# Antibody Fv variants against a VWFD domain-containing protein

## The starting design and how it sits

The starting design is an antibody Fv that engages a VWFD domain-containing protein from Percomorphaceae with both its heavy and light chains. All structures and effects described here are computed, not measured, and real binding may differ.

Target sequence, possibly a single domain of the protein: MNLRRWMLALCFFSVLGKDTCKTYGSGVIQAFTGSAFYVRSNCPFTFARFTHNRVECDITIRRGQNGLLTLIEIIINKVKTVVQNGTVLVEKKRVSLPYDHTYQHIYPYGIYTRLRSSLLPLSVTWHTVAGGLDSFWVRT

Starting design: VH: QVQLVQSGAEVKKPGASVKVSCKAFGYTFTDYGIHWVRQAPGQGLEWVGWIIPTIGITRYAQKFQGRVTMTRDTSISTAYMELSRLRSDDTAVYYCARFAIHGVPYLDSWGQGTMVTVSS VL: DIQMTQSPSSVSASVGDRVTIACQASQWISSYLNWYQQRPGKAPQLLIYKASNLASGVPSRFSGSGSGTDFTLTINSLQPEDFATYYCQQSLFSRSTFGGGTKLEIK

Predicted starting complex, target first:
């Protein structure tokens, strides 16, 4: 629906941009436009949704009661990656890192974990702590 | 009509390099990736690598790492494979084949093949 | 890299026979298994993708099944044009691999 697409606008059109879209455990989201705003909801919400060269990308996050992210869902070209409970699932199967899928590579990156797409000029980075994730960003 | 047209046969000496081209017709070049697959005489198919032309990302089979380079020119819808430090066991037919980047990665159209012969 | 093992390496059969070709992956590949047919002197052609989906124009006598590590290609009622070499390929991981091939010959 158009309202859900509108809610995406913060990260929606910067696939070819050189900007970063970030959120932290505080609930602050830094949009690709550089604006910051605050999300208090613990319901799932769309962080980014776009199509580039007919490749669909949909990123959904959920924040827990402690303010940390409890869930990241990343769907690129219908391949779903779920980050939850300190684990990574790809197409519903728990995977070990590094994970070298045709469409995406998921690997340790210092204290972070990074997903890099083979199909989009896109990376997704997050940091896992006890109780959830305290940082998450999408870079194009 | 989808077609991949490859460059002609090559005869090379050991130690040389070869660059094979694959020109795409009948589709939007940047909607598909290109695999390179070779077949030595009387042998099976061996995957060499792939390139995704939109952003130029490549992957190579371990045995070719350091000897193969895959590139593309999107302005002329052409993919290239260059194999260096050729050996006699690199003698093979080299195929390009496309795979859709919008779906499951399978090779739905193949070039005619390029015979590369490496002999002293 | 993932190893793909095809069996048998060759099979002799008559027109009208039913033939089954096996492909086994060294690790789990979901259903990212494709089958190709190669006639002598020709480039390979896509036959089946994602384990069980027939490519456009492929006759219904071909079928594929399996998931995980074990896959099969079945040809019901062989026709003369089916005598060829068949290859499986995993495409889940970025470094793709082919099976060794199965040559189907006239008995």
């Amino acid at each position: 629906m158009n309202l859900r697409r509108w809610m995406l606008a913060l990260c929606f059109f910067s696939v070819l941009g050189k900007d970063t879209c970030k959120t932290y455990g505080s609930g602050v989201i830094q949009a690709f436009t550089g604006s910051a705003f605050y999300v208090r909801s613990n319901c799932p919400f769309t962080f980014a949704r776009f199509t580039h060269n007919r490749v669909e990308c949909d990123i959904t996050i959920r924040r827990g009661q402690n303010g940390l992210l409890t869930l990241i869902e990343i769907i690129i070209n219908k391949v779903k990656t779920v980050v939850q409970n300190g684990t990574v699932l790809v197409e519903k199967k728990r995977v070990s890192l590094p994970y070298d899928h045709t469409y995406q590579h998921i690997y340790p990156y210092g204290i972070y974990t990074r997903l890099r797409s083979s199909l989009l000029p896109l990376s997704v980075t997050w940091h896992t702590v006890a109780g959830g994730l305290d940082s998450f960003w999408v870079r194009t | 009509q989808v077609q991949l047209v490859q460059s002609g046969a090559e005869v090379k000496k050991p130690g040389a390099s070869v660059k094979v081209s694959c020109k795409a017709f009948g589709y939007t070049f940047t909607d598909y990736g290109i695999h390179w697959v070779r077949q030595a005489p009387g042998q099976g198919l061996e995957w060499v690598g792939w390139i995704i032309p939109t952003i130029g990302i490549t992957r190579y089979a371990q045995k070719f790492q350091g000897r193969v380079t895959m590139t593309r020119d999107t302005s002329i819808s052409t993919a290239y494979m260059e194999l260096s430090r050729l050996r006699s066991d690199d003698t093979a037919v080299y195929y390009c084949a496309r795979f859709a980047i919008h779906g499951v990665p399978y090779l739905d159209s193949w070039g005619q093949g390029t015979m590369v012969t490496v002999s002293s | 890299d993932i190893q793909m093992t095809q069996s048998p390496s060759s099979v002799s059969a008559s027109v009208g026979d039913r033939v089954t070709i096996a492909c086994q992956a060294s690790q789990w590949i979901s259903s990212y298994l494709n089958w190709y047919q190669q006639r002598p002197g020709k480039a390979p052609q896509l036959l089946i993708y994602k384990a069980s989906n027939l490519a456009s124009g492929v006759p219904s006598r071909f079928s594929g099944s399996g998931s995980g590590t074990d896959f099969t290609l079945t040809i019901n009622s062989l026709q003369p044009e089916d005598f060829a070499t068949y290859y499986c390929q995993q495409s889940l991981f970025s470094r793709s691999t082919f099976g060794g091939g199965t040559k189907l010959e006239i008995k």

Numbering runs sequentially along each chain, not by an antibody scheme. Binder residues are marked heavy or light.

Heavy I52, I55 and I101 lie against the target loop spanning S118 to P121, and the CDR-H3 backbone hydrogen-bonds to target N77 and Y103. Salt bridges join heavy D31 to target R54 and heavy R59 to target D100. CDR-L3 follows target Y99 to T102, where a strand runs into a loop, while CDR-L1 meets target E91 and K93.

## CDR-L1, CDR-L3 and the heavy-chain contacts

The first mutant combines heavy H102G with light W28Y and is predicted to bind more weakly than the start. Heavy H102 only grazes target R54 and N77, while light W28 rests against target K93. The mutant cannot be placed reliably on the target. Glycine may loosen CDR-H3, or the smaller ring may cover the lysine less well.

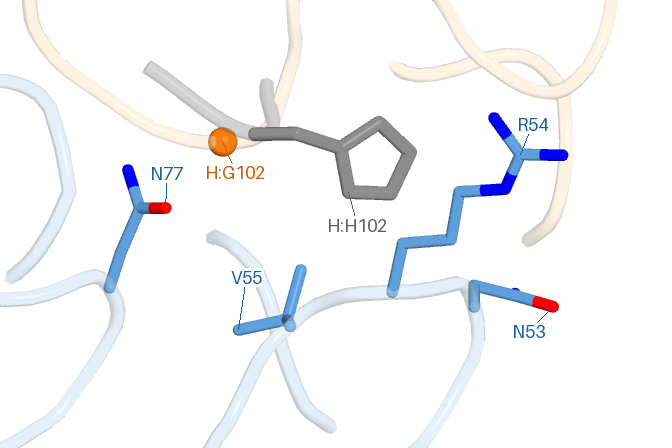
Heavy H102G beside target R54 and N77, with the old side chain in gray, the new one in orange and target residues in blue. Only one of the repeated predictions is pictured each time, with dashes for its possible hydrogen bonds; a bond that most other predictions lack is treated as absent in the text.

Light Y32F with light L92I comes out behind the start in the prediction. Light Y32 touches and hydrogen-bonds to target E91, and light L92 bonds through its backbone to target T102. The new binding geometry is uncertain, but phenylalanine lacks the hydroxyl, and β-branched isoleucine could strain the backbone pairing.

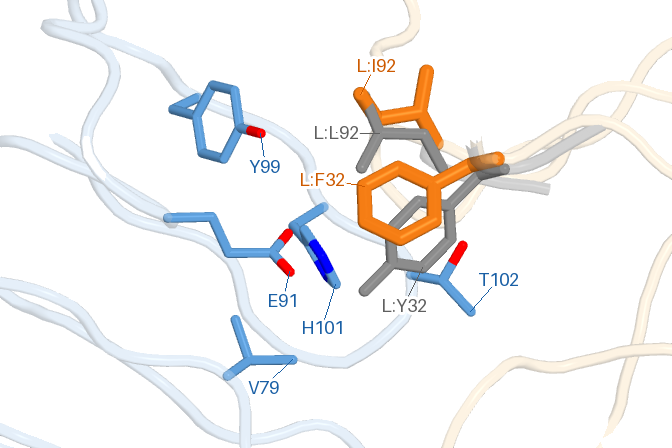
Light L92I and Y32F, overlaid on the earlier design's pose, near target E91, Y99, H101 and T102.

Light R95L alone gives weaker predicted binding than the start. The arginine has no persistent contact with the target and the mutant has no dependable pose, so contacts do not explain the result.

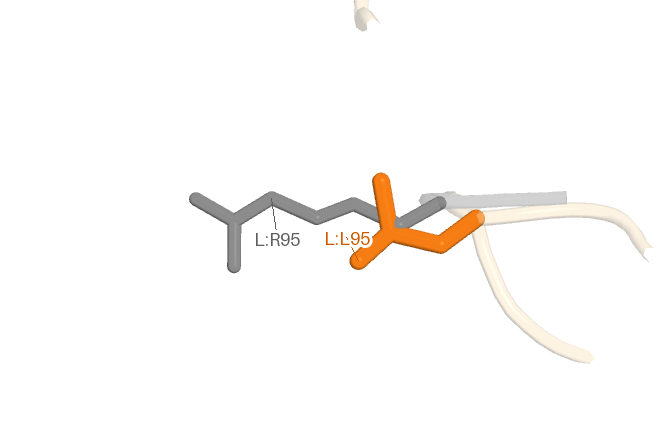
Light R95L, with no target residue close enough to be drawn.

On its own, light Y32F falls behind the start in the prediction. Its placement is unresolved, yet the only thing removed is a hydroxyl. This suggests that the hydrogen bond to target E91 helps in the starting arrangement, and that phenylalanine offers nothing in its place.

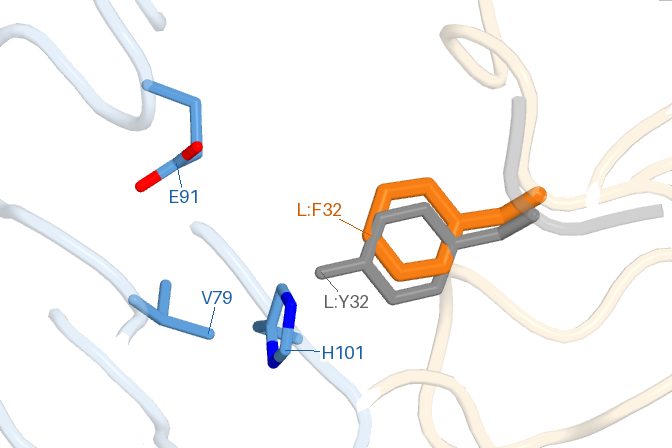
Light Y32F near target V79, E91 and H101.

The mutant carrying heavy D31W and light L92T is predicted to bind more weakly than the start. Tryptophan cannot reproduce the aspartate's salt bridge to target R54, and threonine puts a β-branch beside the backbone bonds to target T102. Either could account for the loss, and no trustworthy complex emerges to distinguish them.

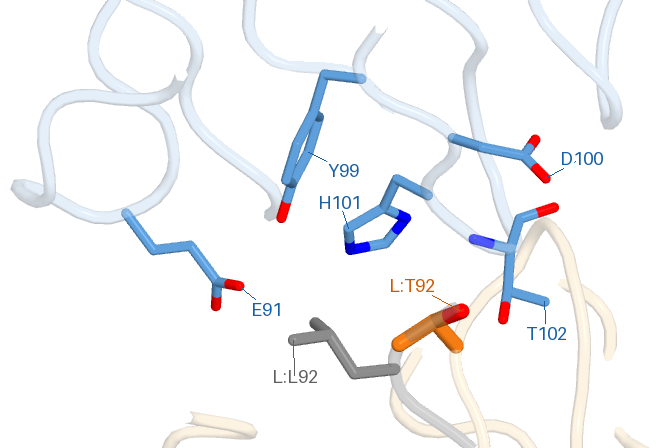
Light L92T, overlaid on the earlier design's pose, beside target Y99 to T102.

Pairing heavy I101A with light Y32T weakens predicted binding, so the start remains the current lead. Heavy I101 lies against target L119 and bonds through its backbone to target N77, while light Y32 meets target E91. The mutant's orientation is unclear, but both replacements are smaller and probably leave these surfaces less covered.

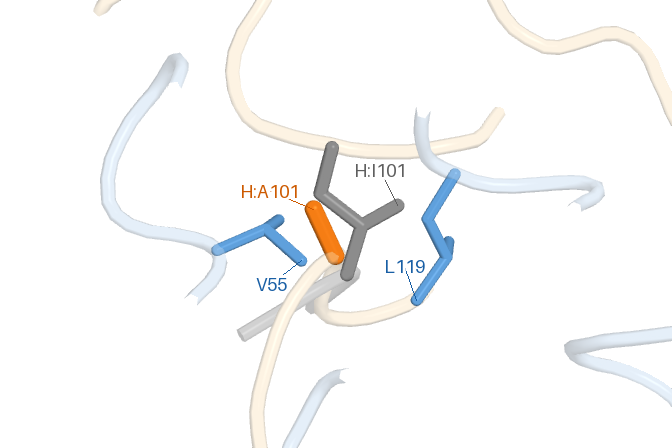
Heavy I101A, overlaid on the earlier design's pose, near target V55 and L119.

## CDR-H2 and the base of CDR-H3

Heavy I57V together with heavy A100Y is predicted to bind far more tightly than the start. Where heavy I57 only brushes target S117 and S118, the shorter valine settles against S118. Heavy A100 hardly reaches target Y103, whereas the tyrosine makes a backbone hydrogen bond to it. Elsewhere, heavy P105 loses its contact with target T102.

Valine may fit the target loop more closely, and the large ring may brace CDR-H3, but neither mutation is tested alone. Both are carried forward in the current lead.

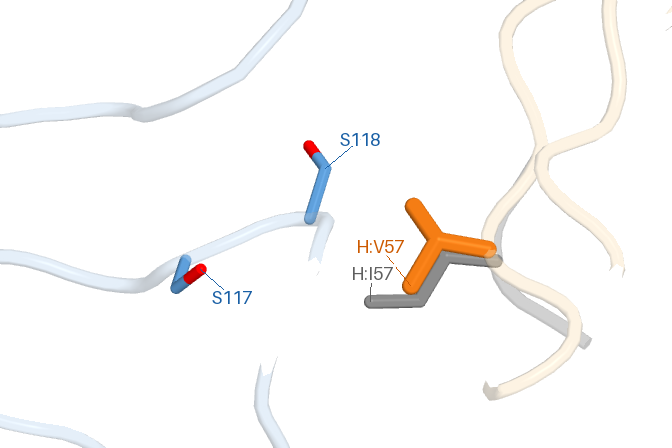
Heavy I57V beside target S117 and S118.

## Backbone contacts along target D100 to Y103

Heavy G103H with light S94H comes out far behind the current lead in the prediction. Heavy G103 makes a backbone hydrogen bond to target Y103. Light S94 sits against target D100, bonding to it through both backbone and side chain. The mutant has no well-defined pose, and a histidine ring may be too bulky at either of these close approaches.

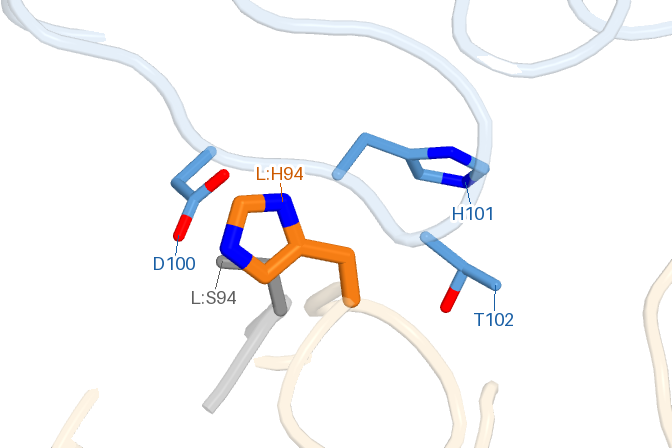
Light S94H near target D100, H101 and T102.

Predicted binding is much weaker than the current lead's when light L92I is combined with light S94G. In the lead, light L92 only skims target Y99, H101 and T102, while light S94 holds target D100. The new contacts cannot be read with confidence. Glycine removes the serine hydroxyl and may make CDR-L3 too flexible, though the isoleucine could also contribute.

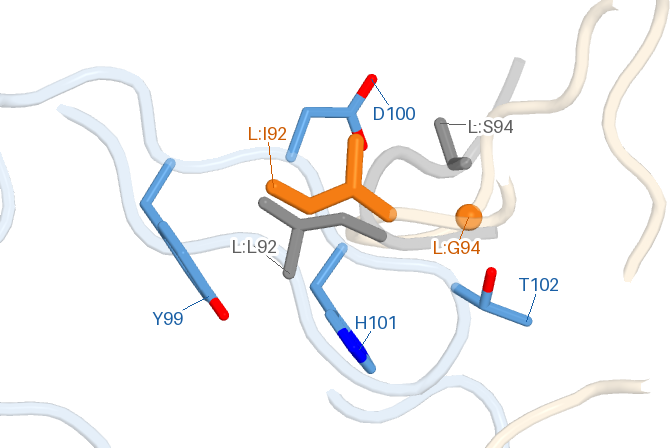
Light L92I and S94G, overlaid on the earlier design's pose, along target Y99 to T102.

## The target loops around R54 and L119

Heavy I101L is predicted to bind far more weakly than the current lead. Like isoleucine, leucine contacts target L119 and keeps the backbone hydrogen bond to target N77, so the contacts do not explain the drop. The two side chains are isomers, which suggests that shape matters here beyond hydrophobicity.

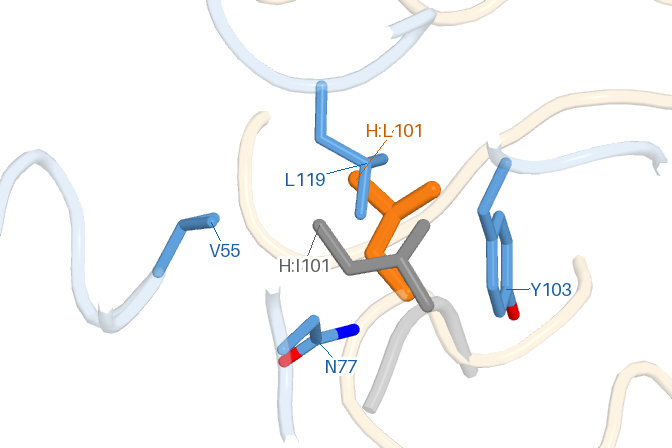
Heavy I101L among target V55, N77, Y103 and L119.

With heavy V57N, the design lands far behind the current lead in the prediction. Valine rests on target S118, while the asparagine mutant finds no convincing placement. A polar amide is costly to bury without hydrogen-bond partners, which may make it a poor substitute for a compact nonpolar group.

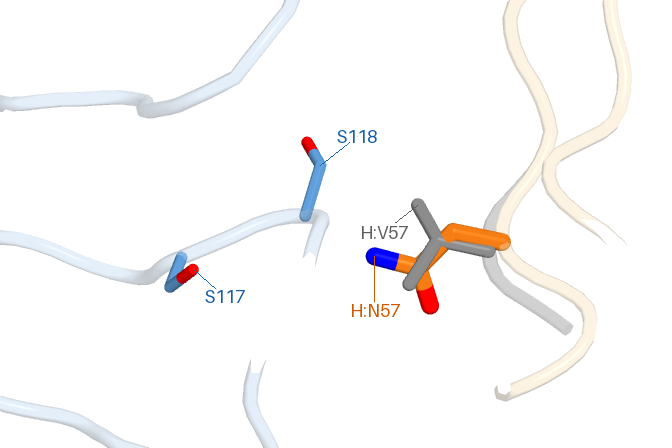
Heavy V57N beside target S117 and S118.

The combination of heavy T54Y and light S94Y is predicted to bind much more weakly than the current lead. Heavy T54 makes only glancing contact with target N53 and L119, whereas light S94 fits closely against target D100. Where the tyrosines would sit is uncertain, but crowding at light position 94 would agree with the histidine mutant.

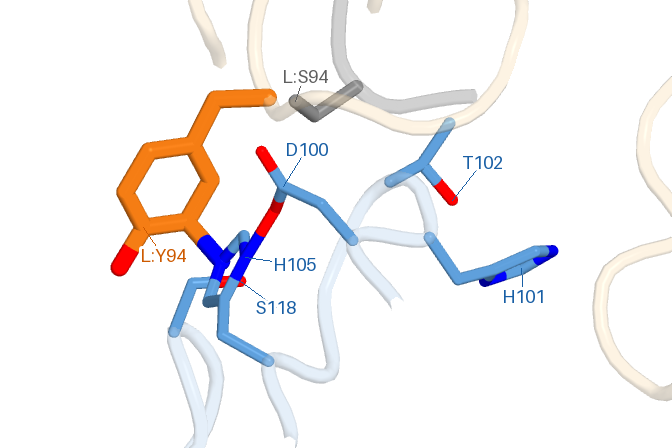
Light S94Y with target D100, H101, T102, H105 and S118.

Heavy W50Y plus heavy H102R trails the current lead by a wide margin in the prediction. In the lead, heavy W50 lies against target T102, and heavy H102 leans on target R54 while hydrogen-bonding to target N77. No reliable complex is obtained for the mutant. The new arginine may be repelled by target R54, and tyrosine may fill the tryptophan's space poorly.

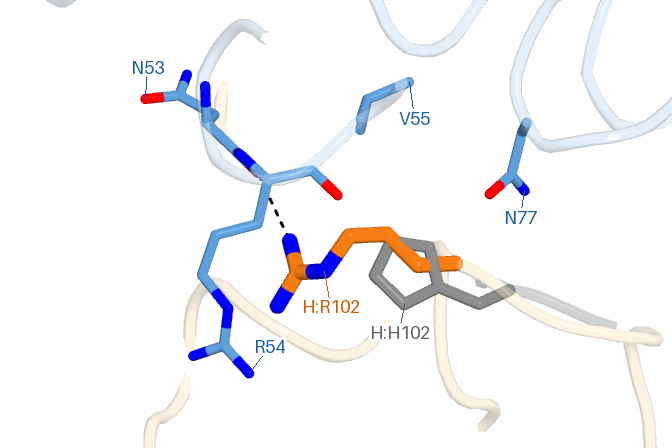
Heavy H102R near target N53, R54, V55 and N77.

## The target strand at Y99 and H101

Light L92Y is predicted to bind more tightly than the current lead. In place of leucine's faint contacts, tyrosine hydrogen-bonds to target Y99, lies against target H101 and pairs backbone to backbone with target T102. Across the interface, heavy T54 gains contact with target N53.

A ring tipped with a hydroxyl seems well suited to this patch, whose own side chains are both aromatic and polar. The mutation is made alone, so the gain belongs to it, and it joins the current lead.

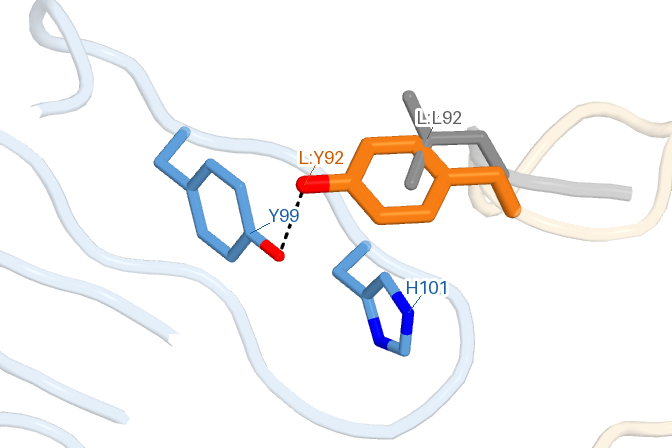
Light L92Y beside target Y99 and H101.

## The patch around target N53 and N77

Heavy T54I with heavy H102D comes out behind the current lead in the prediction. Isoleucine touches target N53 as threonine does. Aspartate forms a salt bridge with target K78 but gives up the histidine's packing against target R54 and N77 and its hydrogen bond to the latter. Heavy W50 also loses contact with target T102. The new charge pair may not repay those losses, although an effect of the isoleucine cannot be excluded.

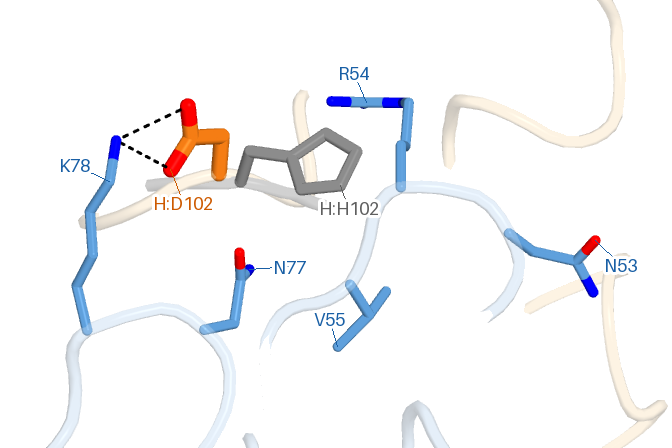
Heavy H102D near target R54, N77 and K78.

## The light-chain face around target H101

Light Y32W with light S96H comes out ahead of the current lead in the prediction. In that lead, light Y32 rests on target H101 and no longer bonds to target E91. The broader tryptophan ring spans target V79, H101 and Y103. Light S96 has no lasting target contact, whereas histidine reaches target T102 with a hydrogen bond.

Light F93 also gains packing against target Y99. Meanwhile heavy W50 and T54 lose their contacts with target T102 and N53, respectively, and heavy Y100 loses its backbone bond to target Y103. The light-chain gains appear to outweigh these losses, though the share of each mutation is unknown. Both enter the current lead.

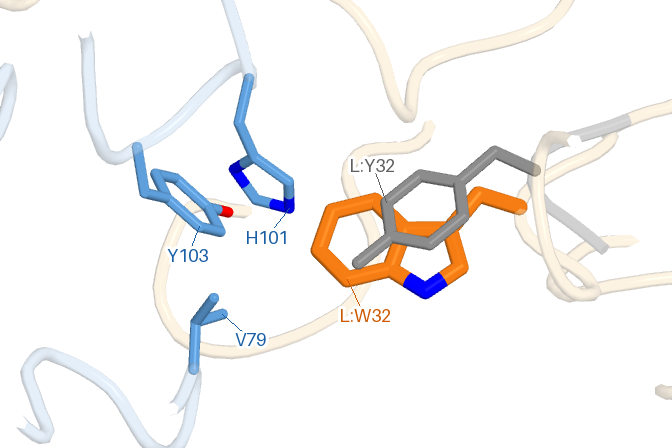
Light Y32W beside target V79, H101 and Y103.

Light S94D is predicted to bind far more weakly than the current lead. Serine pairs with the backbone of target D100 and adds a side-chain hydrogen bond to that residue. The aspartate mutant has no settled pose, plausibly because it replaces a hydrogen-bond donor with a negative charge next to another carboxylate.

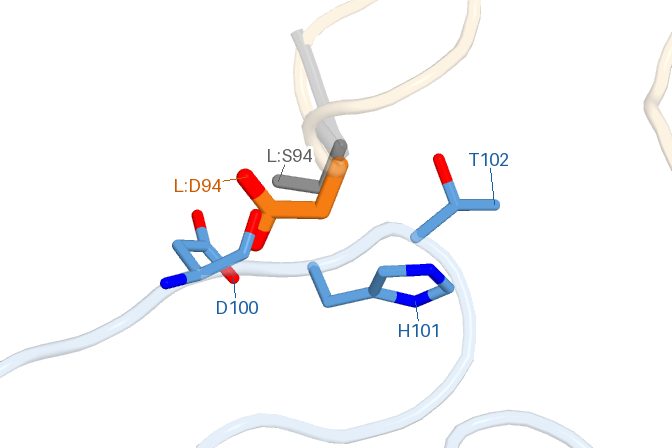
Light S94D, overlaid on the earlier design's pose, near target D100, H101 and T102.

## The whole interface

The best design of the series carries heavy I57V and A100Y with light Y32W, L92Y and S96H. It is predicted to bind far more tightly than the start, and its interface is modelled with confidence.

Final design: VH: QVQLVQSGAEVKKPGASVKVSCKAFGYTFTDYGIHWVRQAPGQGLEWVGWIIPTIGVTRYAQKFQGRVTMTRDTSISTAYMELSRLRSDDTAVYYCARFYIHGVPYLDSWGQGTMVTVSS VL: DIQMTQSPSSVSASVGDRVTIACQASQWISSWLNWYQQRPGKAPQLLIYKASNLASGVPSRFSGSGSGTDFTLTINSLQPEDFATYYCQQSYFSRHTFGGGTKLEIK

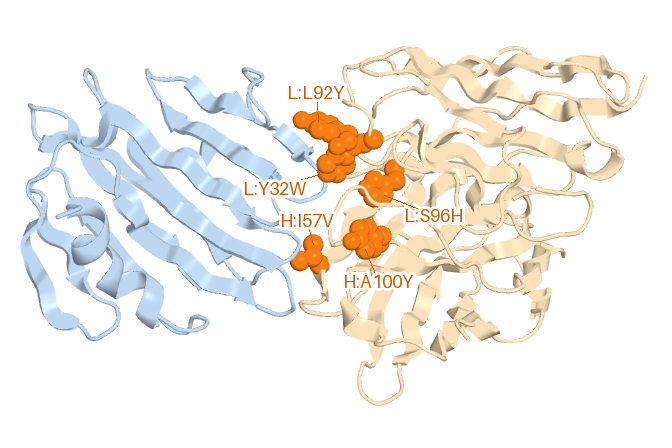
The whole final complex, with the target in pale blue, the binder in pale orange and side chains that differ from the start as orange spheres.

## What this target wants from a binder

The predictions favor a binder that follows target Y99 to Y103 with backbone hydrogen bonds from CDR-L3 and CDR-H3 and surrounds that stretch with aromatic side chains. Light Y92 has the clearest support and works alongside light F93. Light W32 and H96 are favored as a pair, supplying a broad ring over target V79, H101 and Y103 and a hydrogen bond to target T102. Target D100 appears to suit a small neutral donor, light S94, with heavy R59 supplying the opposite charge.

On the heavy chain, the preferred design covers target S118 to P121 with the branched nonpolar side chains of heavy I52, I55, V57 and I101, the valine being favored together with heavy Y100. Heavy D31 and H102 engage target R54, and heavy G103 lends its backbone to target Y103.

Single mutations argue against aspartate at light 94, asparagine at heavy 57, and leucine at heavy 101 or light 95, as well as phenylalanine at light 32 in the starting design. Paired mutations suggest, less firmly, avoiding bulky residues or glycine at light 94, β-branched residues at light 92, and glycine or charged replacements for heavy H102. Even a conservative substitution can carry a large predicted cost on this surface, so side-chain shape deserves as much attention as chemical class.